The starting design is a nanobody modelled against a DUF1269 domain-containing protein from Euryarchaeota. It lies across a strand of the target and the neighbouring loops and helices, touching them with all three CDRs and a little of its framework. All structures and outcomes here are computed, and none has been tested by experiment.

Target sequence: MTNHEKIMGPVDYLMIRFPGNKFTGKIAPELIDLEKKGIIRIIDLVMILKDANGKLGIVEAKNLEGEAGAAYRELAKRTDEWFSEGDIEALATSLANNTSAALLLFENVWAIKFKAALLEADAELIDMGRIPPETIAKAEKHLKVKGGA

Starting binder sequence: DVQLVESGGGSVQAGGSLRLSCAASGKTNFVNGMGWFRQAPGKEREGVAAGLFFLGRTYYADSVKGRFTVSLDNAENTVYLQMNSLKPEDTALYYCAALRPRGTEFLKPESYAYWGQGTQVTVSS

Structure prediction before any mutation:
Amino acid sequence: MTNHEKIMGPVDYLMIRFPGNKFTGKIAPELIDLEKKGIIRIIDLVMILKDANGKLGIVEAKNLEGEAGAAYRELAKRTDEWFSEGDIEALATSLANNTSAALLLFENVWAIKFKAALLEADAELIDMGRIPPETIAKAEKHLKVKGGA
Amino acid sequence: DVQLVESGGGSVQAGGSLRLSCAASGKTNFVNGMGWFRQAPGKEREGVAAGLFFLGRTYYADSVKGRFTVSLDNAENTVYLQMNSLKPEDTALYYCAALRPRGTEFLKPESYAYWGQGTQVTVSS
């Protein structure tokens, strides 16, 4: 093994839009549960707001108050500031006025042992990708029509 | 680049009031908040009060809590400091500052990227 301590799971980002320039605390508890179960590791979380005039602002999760913000504050204790100002600005450029977004960076911890097994087998990952949900829904309708009409 | 212009400083007797204002101009995207700091001769610059534009939260040093009020005008990128019940120990050069994009310690100078030139507040007994 050339460098086992550097095996990381795949790292993904998500940009989640909240209409009406509001974001709720329901998402953070689900993220905490995934992290407690060892499925993901949260690397960074950034909240962005764009007001009616197009002014962009950043809200750090650790500054949210109240019960709705408590879960976000707990997540923030374990995060680093990986997203730069430039990364945030680039991703926020297409955000509509009067909306907010969360940027989430996370490691897929569930995949670490699988990745290690590939490496030990001298196996080569040739391709990977993400299939849009609408494509999956379309395929599932086809399978239902074929299999059990 | 953000430019900050303070106003409203001056001299007042103990127990009096003053209102400071500070407008931010230039590249104000990601200026999430603004704060007020003060520095008396021979002392370190200390945080006085700060406010966030989007969350509307405000923060105060213990020494000014209940006497000073910070407020913000998001449309004008402006922060105000209403100073009531002024004491001689409030005498200092007062600075307006704009928060760095990911700054989170609102009464610490390290969280601020841009600074005004300062306005003098003098409180006589």

Numbering runs sequentially along each chain and follows no antibody scheme. In CDR1, the binder's Phe30 pairs its backbone with the target's Leu56 and bridges that strand to a helix. CDR2 reaches from the strand to the target's Glu65, while Arg102 of CDR3 sits among acidic target residues. Each mutant is compared with the parent sequence, the best design up to that point.

The first mutant has serine in place of Asn29, isoleucine in place of Val31 and lysine in place of Arg57, and is predicted to grip more loosely. It has no reliable pose. In the parent, Asn29 hydrogen-bonds to the target's Leu56 backbone, Val31 grazes Lys55 and Arg57 forms a salt bridge with Glu65, but no one edit can be blamed.

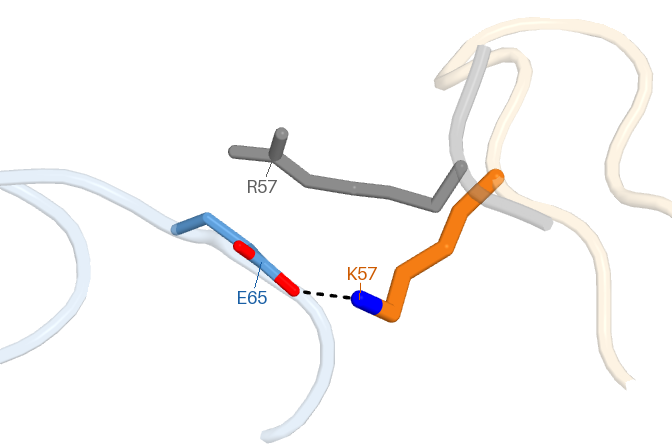
Lysine in place of Arg57 near the target's Glu65, with the old side chain gray, the new one orange and the target blue. In every panel, a dashed line is a polar contact in that particular model; the text follows the consensus of the predictions, so the two can differ.

With tyrosine in place of Phe30, isoleucine in place of Leu55 and threonine in place of Arg102, the predicted effect on binding is negative. The model cannot place this binder confidently. Threonine could not reproduce Arg102's salt bridges to the target's Asp44 and Glu60, though the other edits may also contribute.

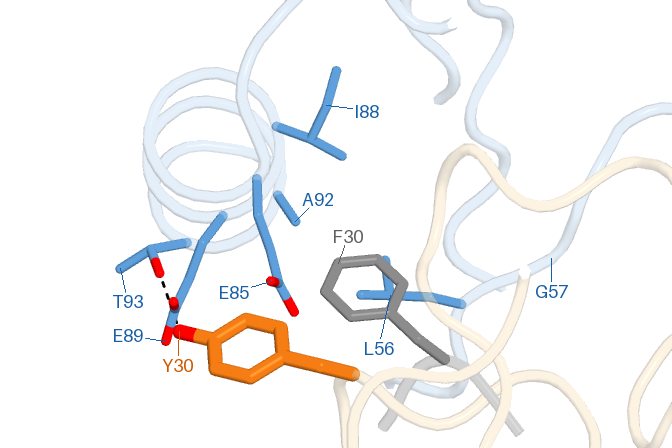
Tyrosine in place of Phe30, with the target's Leu56, Ile88 and Glu89.

Under isoleucine in place of Leu55 alone, predicted binding is about the same. This CDR2 residue still packs against the target's Val59 but loses Leu64. The hydrophobic exchange appears tolerated, which points toward the other edits in the previous mutant. The parent sequence stays.

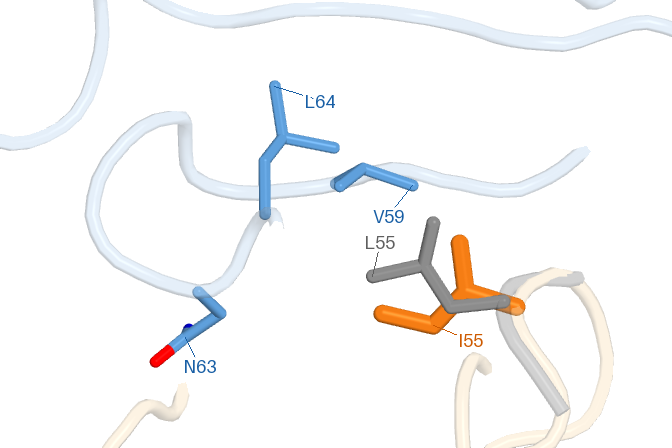
Isoleucine in place of Leu55, with the target's Val59 and Leu64.

Tyrosine in place of Arg57 helps modelled binding. The salt bridge with the target's Glu65 gives way to a hydrogen bond to its backbone, and packing extends to Leu64. The binder's Arg102 also gains contact with Val46. A ring with a polar tip seems to suit this loop, and the mutant becomes the parent sequence.

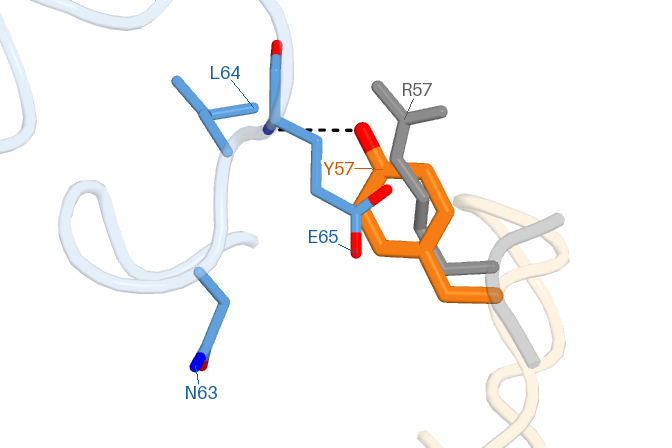
Tyrosine in place of Arg57, with the target's Leu64 and Glu65.

With lysine in place of Thr104 in CDR3, the binder is expected to bind less strongly. Threonine packs against the target's Glu60, Lys62 and Asn63, whereas lysine keeps only Lys62 of these and forms a salt bridge with Glu81. The binder's Arg100 loses its own bridge to Glu81, and Arg102 its packing on Glu60. In this setting, lysine may simply displace an existing partner.

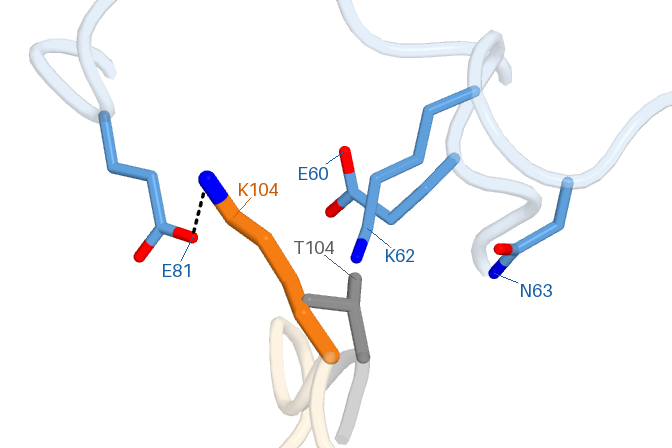
Lysine in place of Thr104, with the target's Glu60, Lys62 and Glu81.

Given leucine in place of Phe30, serine in place of Asn32 and asparagine in place of Tyr57, the binder is predicted to hold the target more loosely. Leu30 retains only the target's Glu89, losing the backbone pairing with Leu56. Ser32 merely brushes Ile58, whose backbone Asn32 hydrogen-bonded. Asn57 bonds to Glu65 without tyrosine's packing. The smaller side chains together appear to thin the interface.

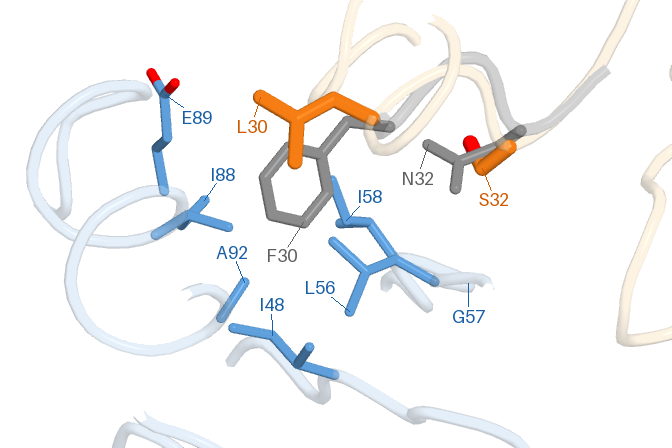
Leucine in place of Phe30 and serine in place of Asn32, with the target's Leu56, Ile58 and Glu89.

The computed effect of aspartate in place of Asn29 is negative. Packing against the target's Leu56 is exchanged for a hydrogen bond to its backbone. The contacts do not clearly explain the decline, although a negative charge may be unwelcome on this acid-rich target.

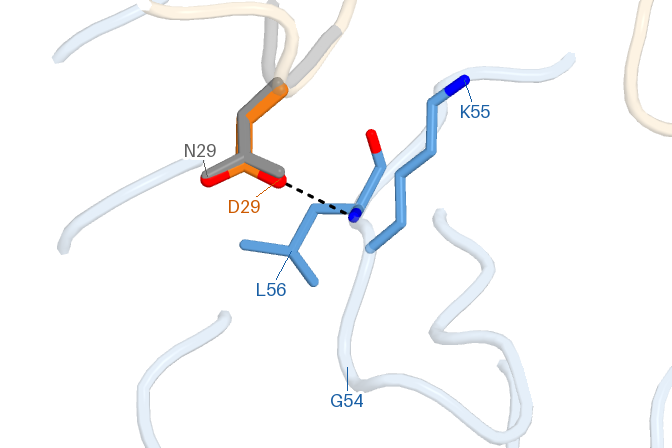
Aspartate in place of Asn29, with the target's Lys55 and Leu56.

Under leucine in place of Phe30, lysine in place of Arg100 and glutamine in place of Glu105, predicted binding is severely impaired. No dependable pose emerges. The edits alter Phe30's broad packing, Arg100's salt bridge to the target's Glu81 and a glancing contact with Lys62, and their effects cannot be separated.

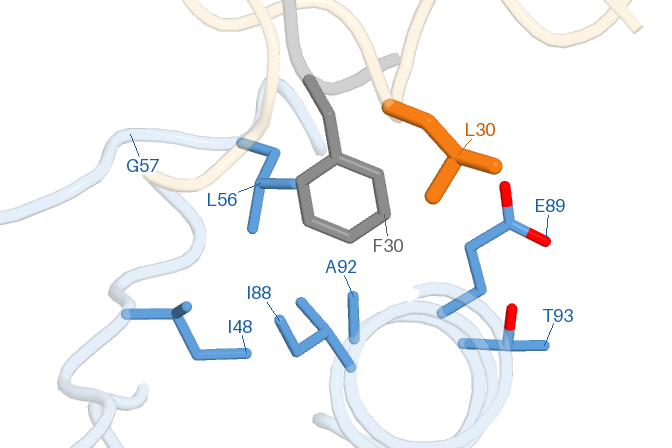
Leucine in place of Phe30, with the target's Leu56, Ile88 and Glu89.

Phenylalanine in place of Tyr57 greatly hurts modelled binding. The complex becomes uncertain although only a hydroxyl is removed. This suggests that the ring needs its hydrogen bond to the target's Glu65 backbone.

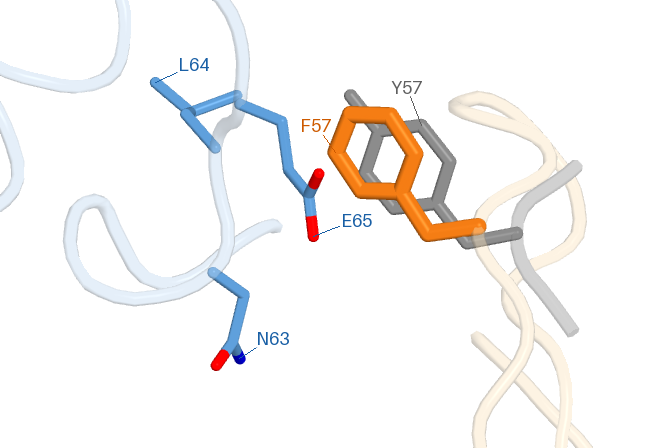
Phenylalanine in place of Tyr57, with the target's Leu64 and Glu65.

With histidine in place of Tyr57, the binder is expected to bind far less strongly. It has no trustworthy placement. Histidine can form hydrogen bonds but is shorter, and perhaps cannot both pack on the target's Leu64 and reach the Glu65 backbone.

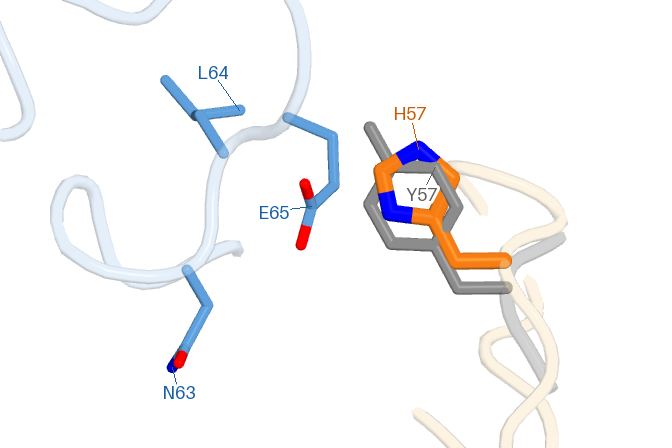
Histidine in place of Tyr57, with the target's Leu64 and Glu65.

Once histidine stands in place of Phe30, the predicted grip is much looser. The pose is again unresolved. Phenylalanine lies against the target's Leu56, Gly57, Ile58, Ile88 and Glu89, a largely nonpolar surface that a smaller, polar ring probably fills poorly.

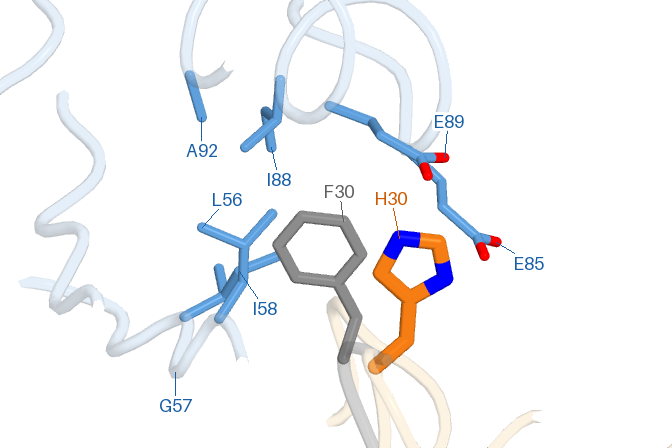
Histidine in place of Phe30, with the target's Leu56, Ile58 and Ile88.

The joint effect of alanine in place of Asn29, isoleucine in place of Phe30 and leucine in place of Asn32 is computed to be strongly negative. No convincing complex forms. CDR1 loses its aromatic ring along with the amide that bonds to the target's Ile58 backbone, so hydrophobicity alone seems insufficient here.

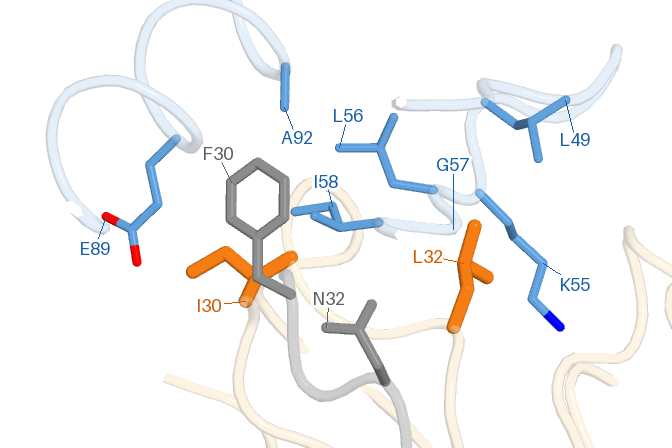
Isoleucine in place of Phe30 and leucine in place of Asn32, with the target's Leu56, Gly57 and Ile58.

Under leucine in place of Arg100, asparagine in place of Pro101 and serine in place of Arg102, predicted binding is heavily impaired. The binder's position is uncertain. These edits remove the arginines that pair with the target's Asp44, Glu60 and Glu81, and the proline resting on Glu85. Lost charge complementarity is a plausible cause.

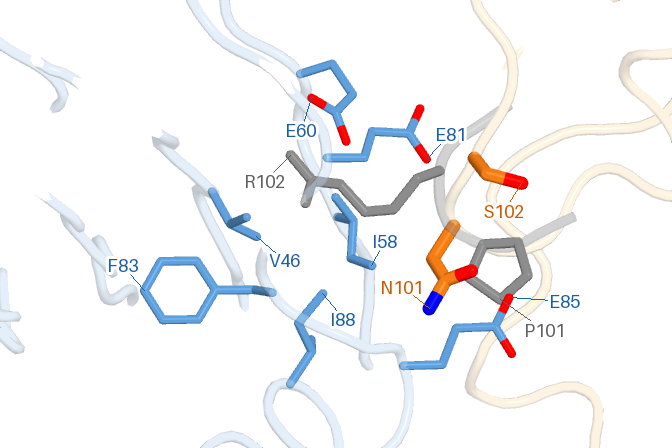
Serine in place of Arg102 and asparagine in place of Pro101, laid onto the earlier design's pose, with the target's Glu60, Glu81 and Glu85.

Combining leucine in place of Phe53, asparagine in place of Leu55 and asparagine in place of Pro101 sharply hurts modelled binding. No pose is well supported. Phe53 only skims the target's Lys55, but Leu55 packs on Val59 and Leu64, and Pro101 on Glu85. Making those positions polar may cost packing, though neither edit is isolated.

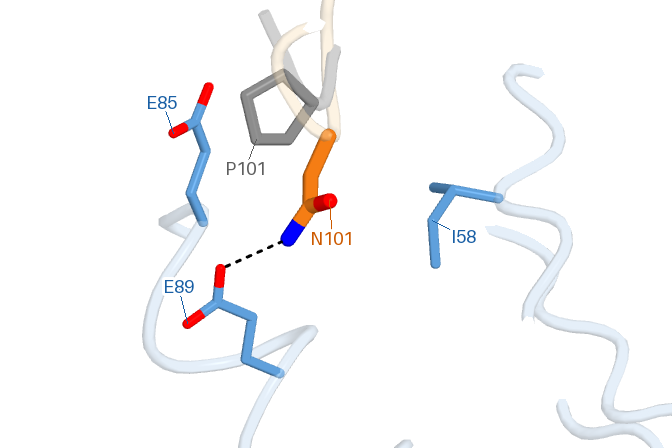
Asparagine in place of Pro101, with the target's Ile58, Glu85 and Glu89.

With tyrosine in place of Phe54, lysine in place of Thr104 and valine in place of Phe106, the binder is expected to bind more strongly. Lys104 now forms salt bridges with both Glu60 and Glu81 of the target, and its backbone hydrogen-bonds to Asn63. Val106 gives up packing on Asn63, which the binder's Leu52 takes over. Tyr54 keeps Gly57 but sheds other contacts, including Leu49 and Leu56, and framework Asn74 leaves Lys55. Since lysine alone was unfavourable, the accompanying edits may let it settle differently. All three pass into the parent sequence.

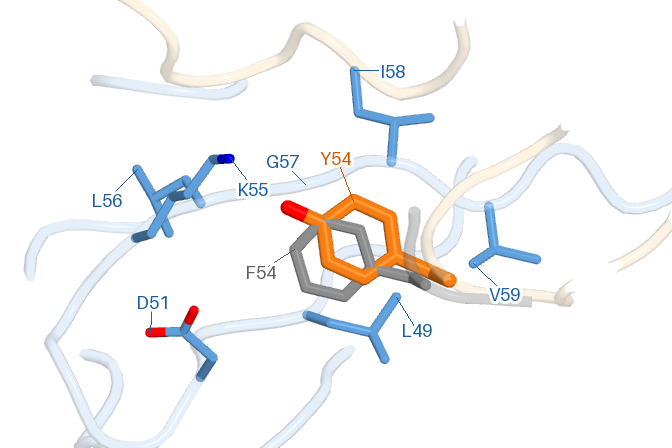
Tyrosine in place of Phe54, with the target's Leu49, Leu56 and Gly57.

When histidine is put in place of Tyr57 in this new parent, the predicted grip is far looser. As before, no credible pose results, suggesting that tyrosine's fit against the target's Leu64 and Glu65 matters in both backgrounds.

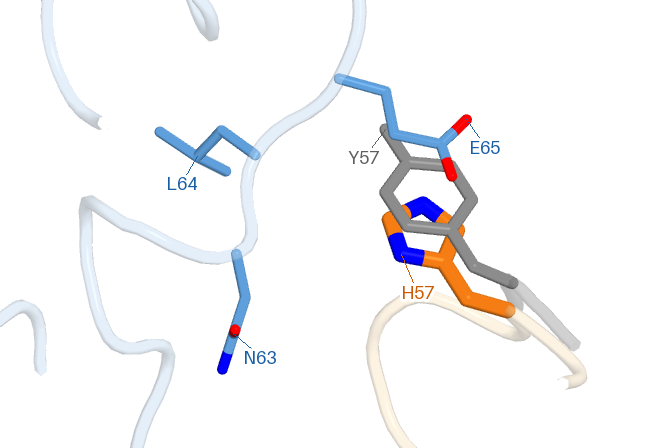
Histidine in place of Tyr57, with the target's Asn63, Leu64 and Glu65.

The computed effect of aspartate in place of Ser111 is positive. Neither residue makes steady contact with the target from this CDR3 position, so the contacts do not explain the gain. The edit is kept.

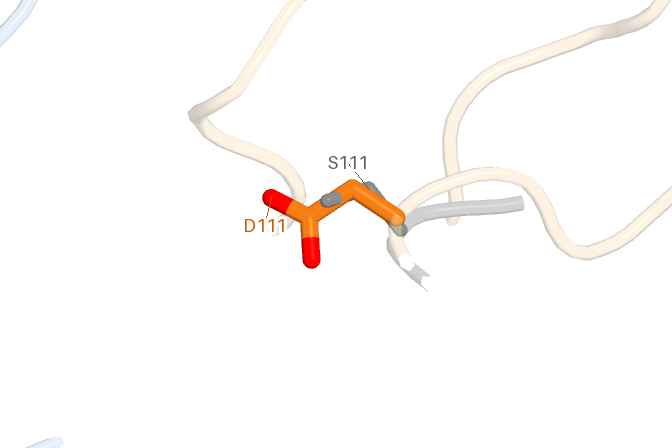
Aspartate in place of Ser111, with no target residue close enough to be drawn.

This last mutant is the best overall, with a confidently modelled interface and a prediction far better than the start's. It carries Tyr54, Tyr57, Lys104, Val106 and Asp111.

Final binder sequence: DVQLVESGGGSVQAGGSLRLSCAASGKTNFVNGMGWFRQAPGKEREGVAAGLFYLGYTYYADSVKGRFTVSLDNAENTVYLQMNSLKPEDTALYYCAALRPRGKEVLKPEDYAYWGQGTQVTVSS

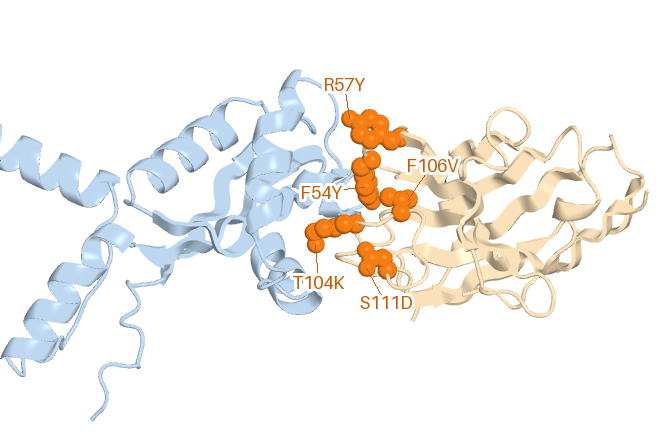
The final complex, with the target pale blue, the binder pale orange and side chains that differ from the start as orange spheres.

Against this target, the predictions favour phenylalanine at binder position 30, spanning the target's Leu56 strand and Ile88 helix, flanked by asparagines at 29 and 32 that bond to the strand's backbone. In CDR2 they favour a hydrophobic residue at 55 against Val59, and tyrosine at 57 to pack on Leu64 and hydrogen-bond to the Glu65 backbone. The acidic patch of Asp44, Glu60 and Glu81 suits the binder's Arg100 and Arg102, with Lys104 favoured only alongside Tyr54 and Val106. The predictions argue against histidine at 30 or 57, phenylalanine at 57 and aspartate at 29 and, less certainly because those edits came in groups, against aliphatic residues at 30 or removing the CDR3 arginines.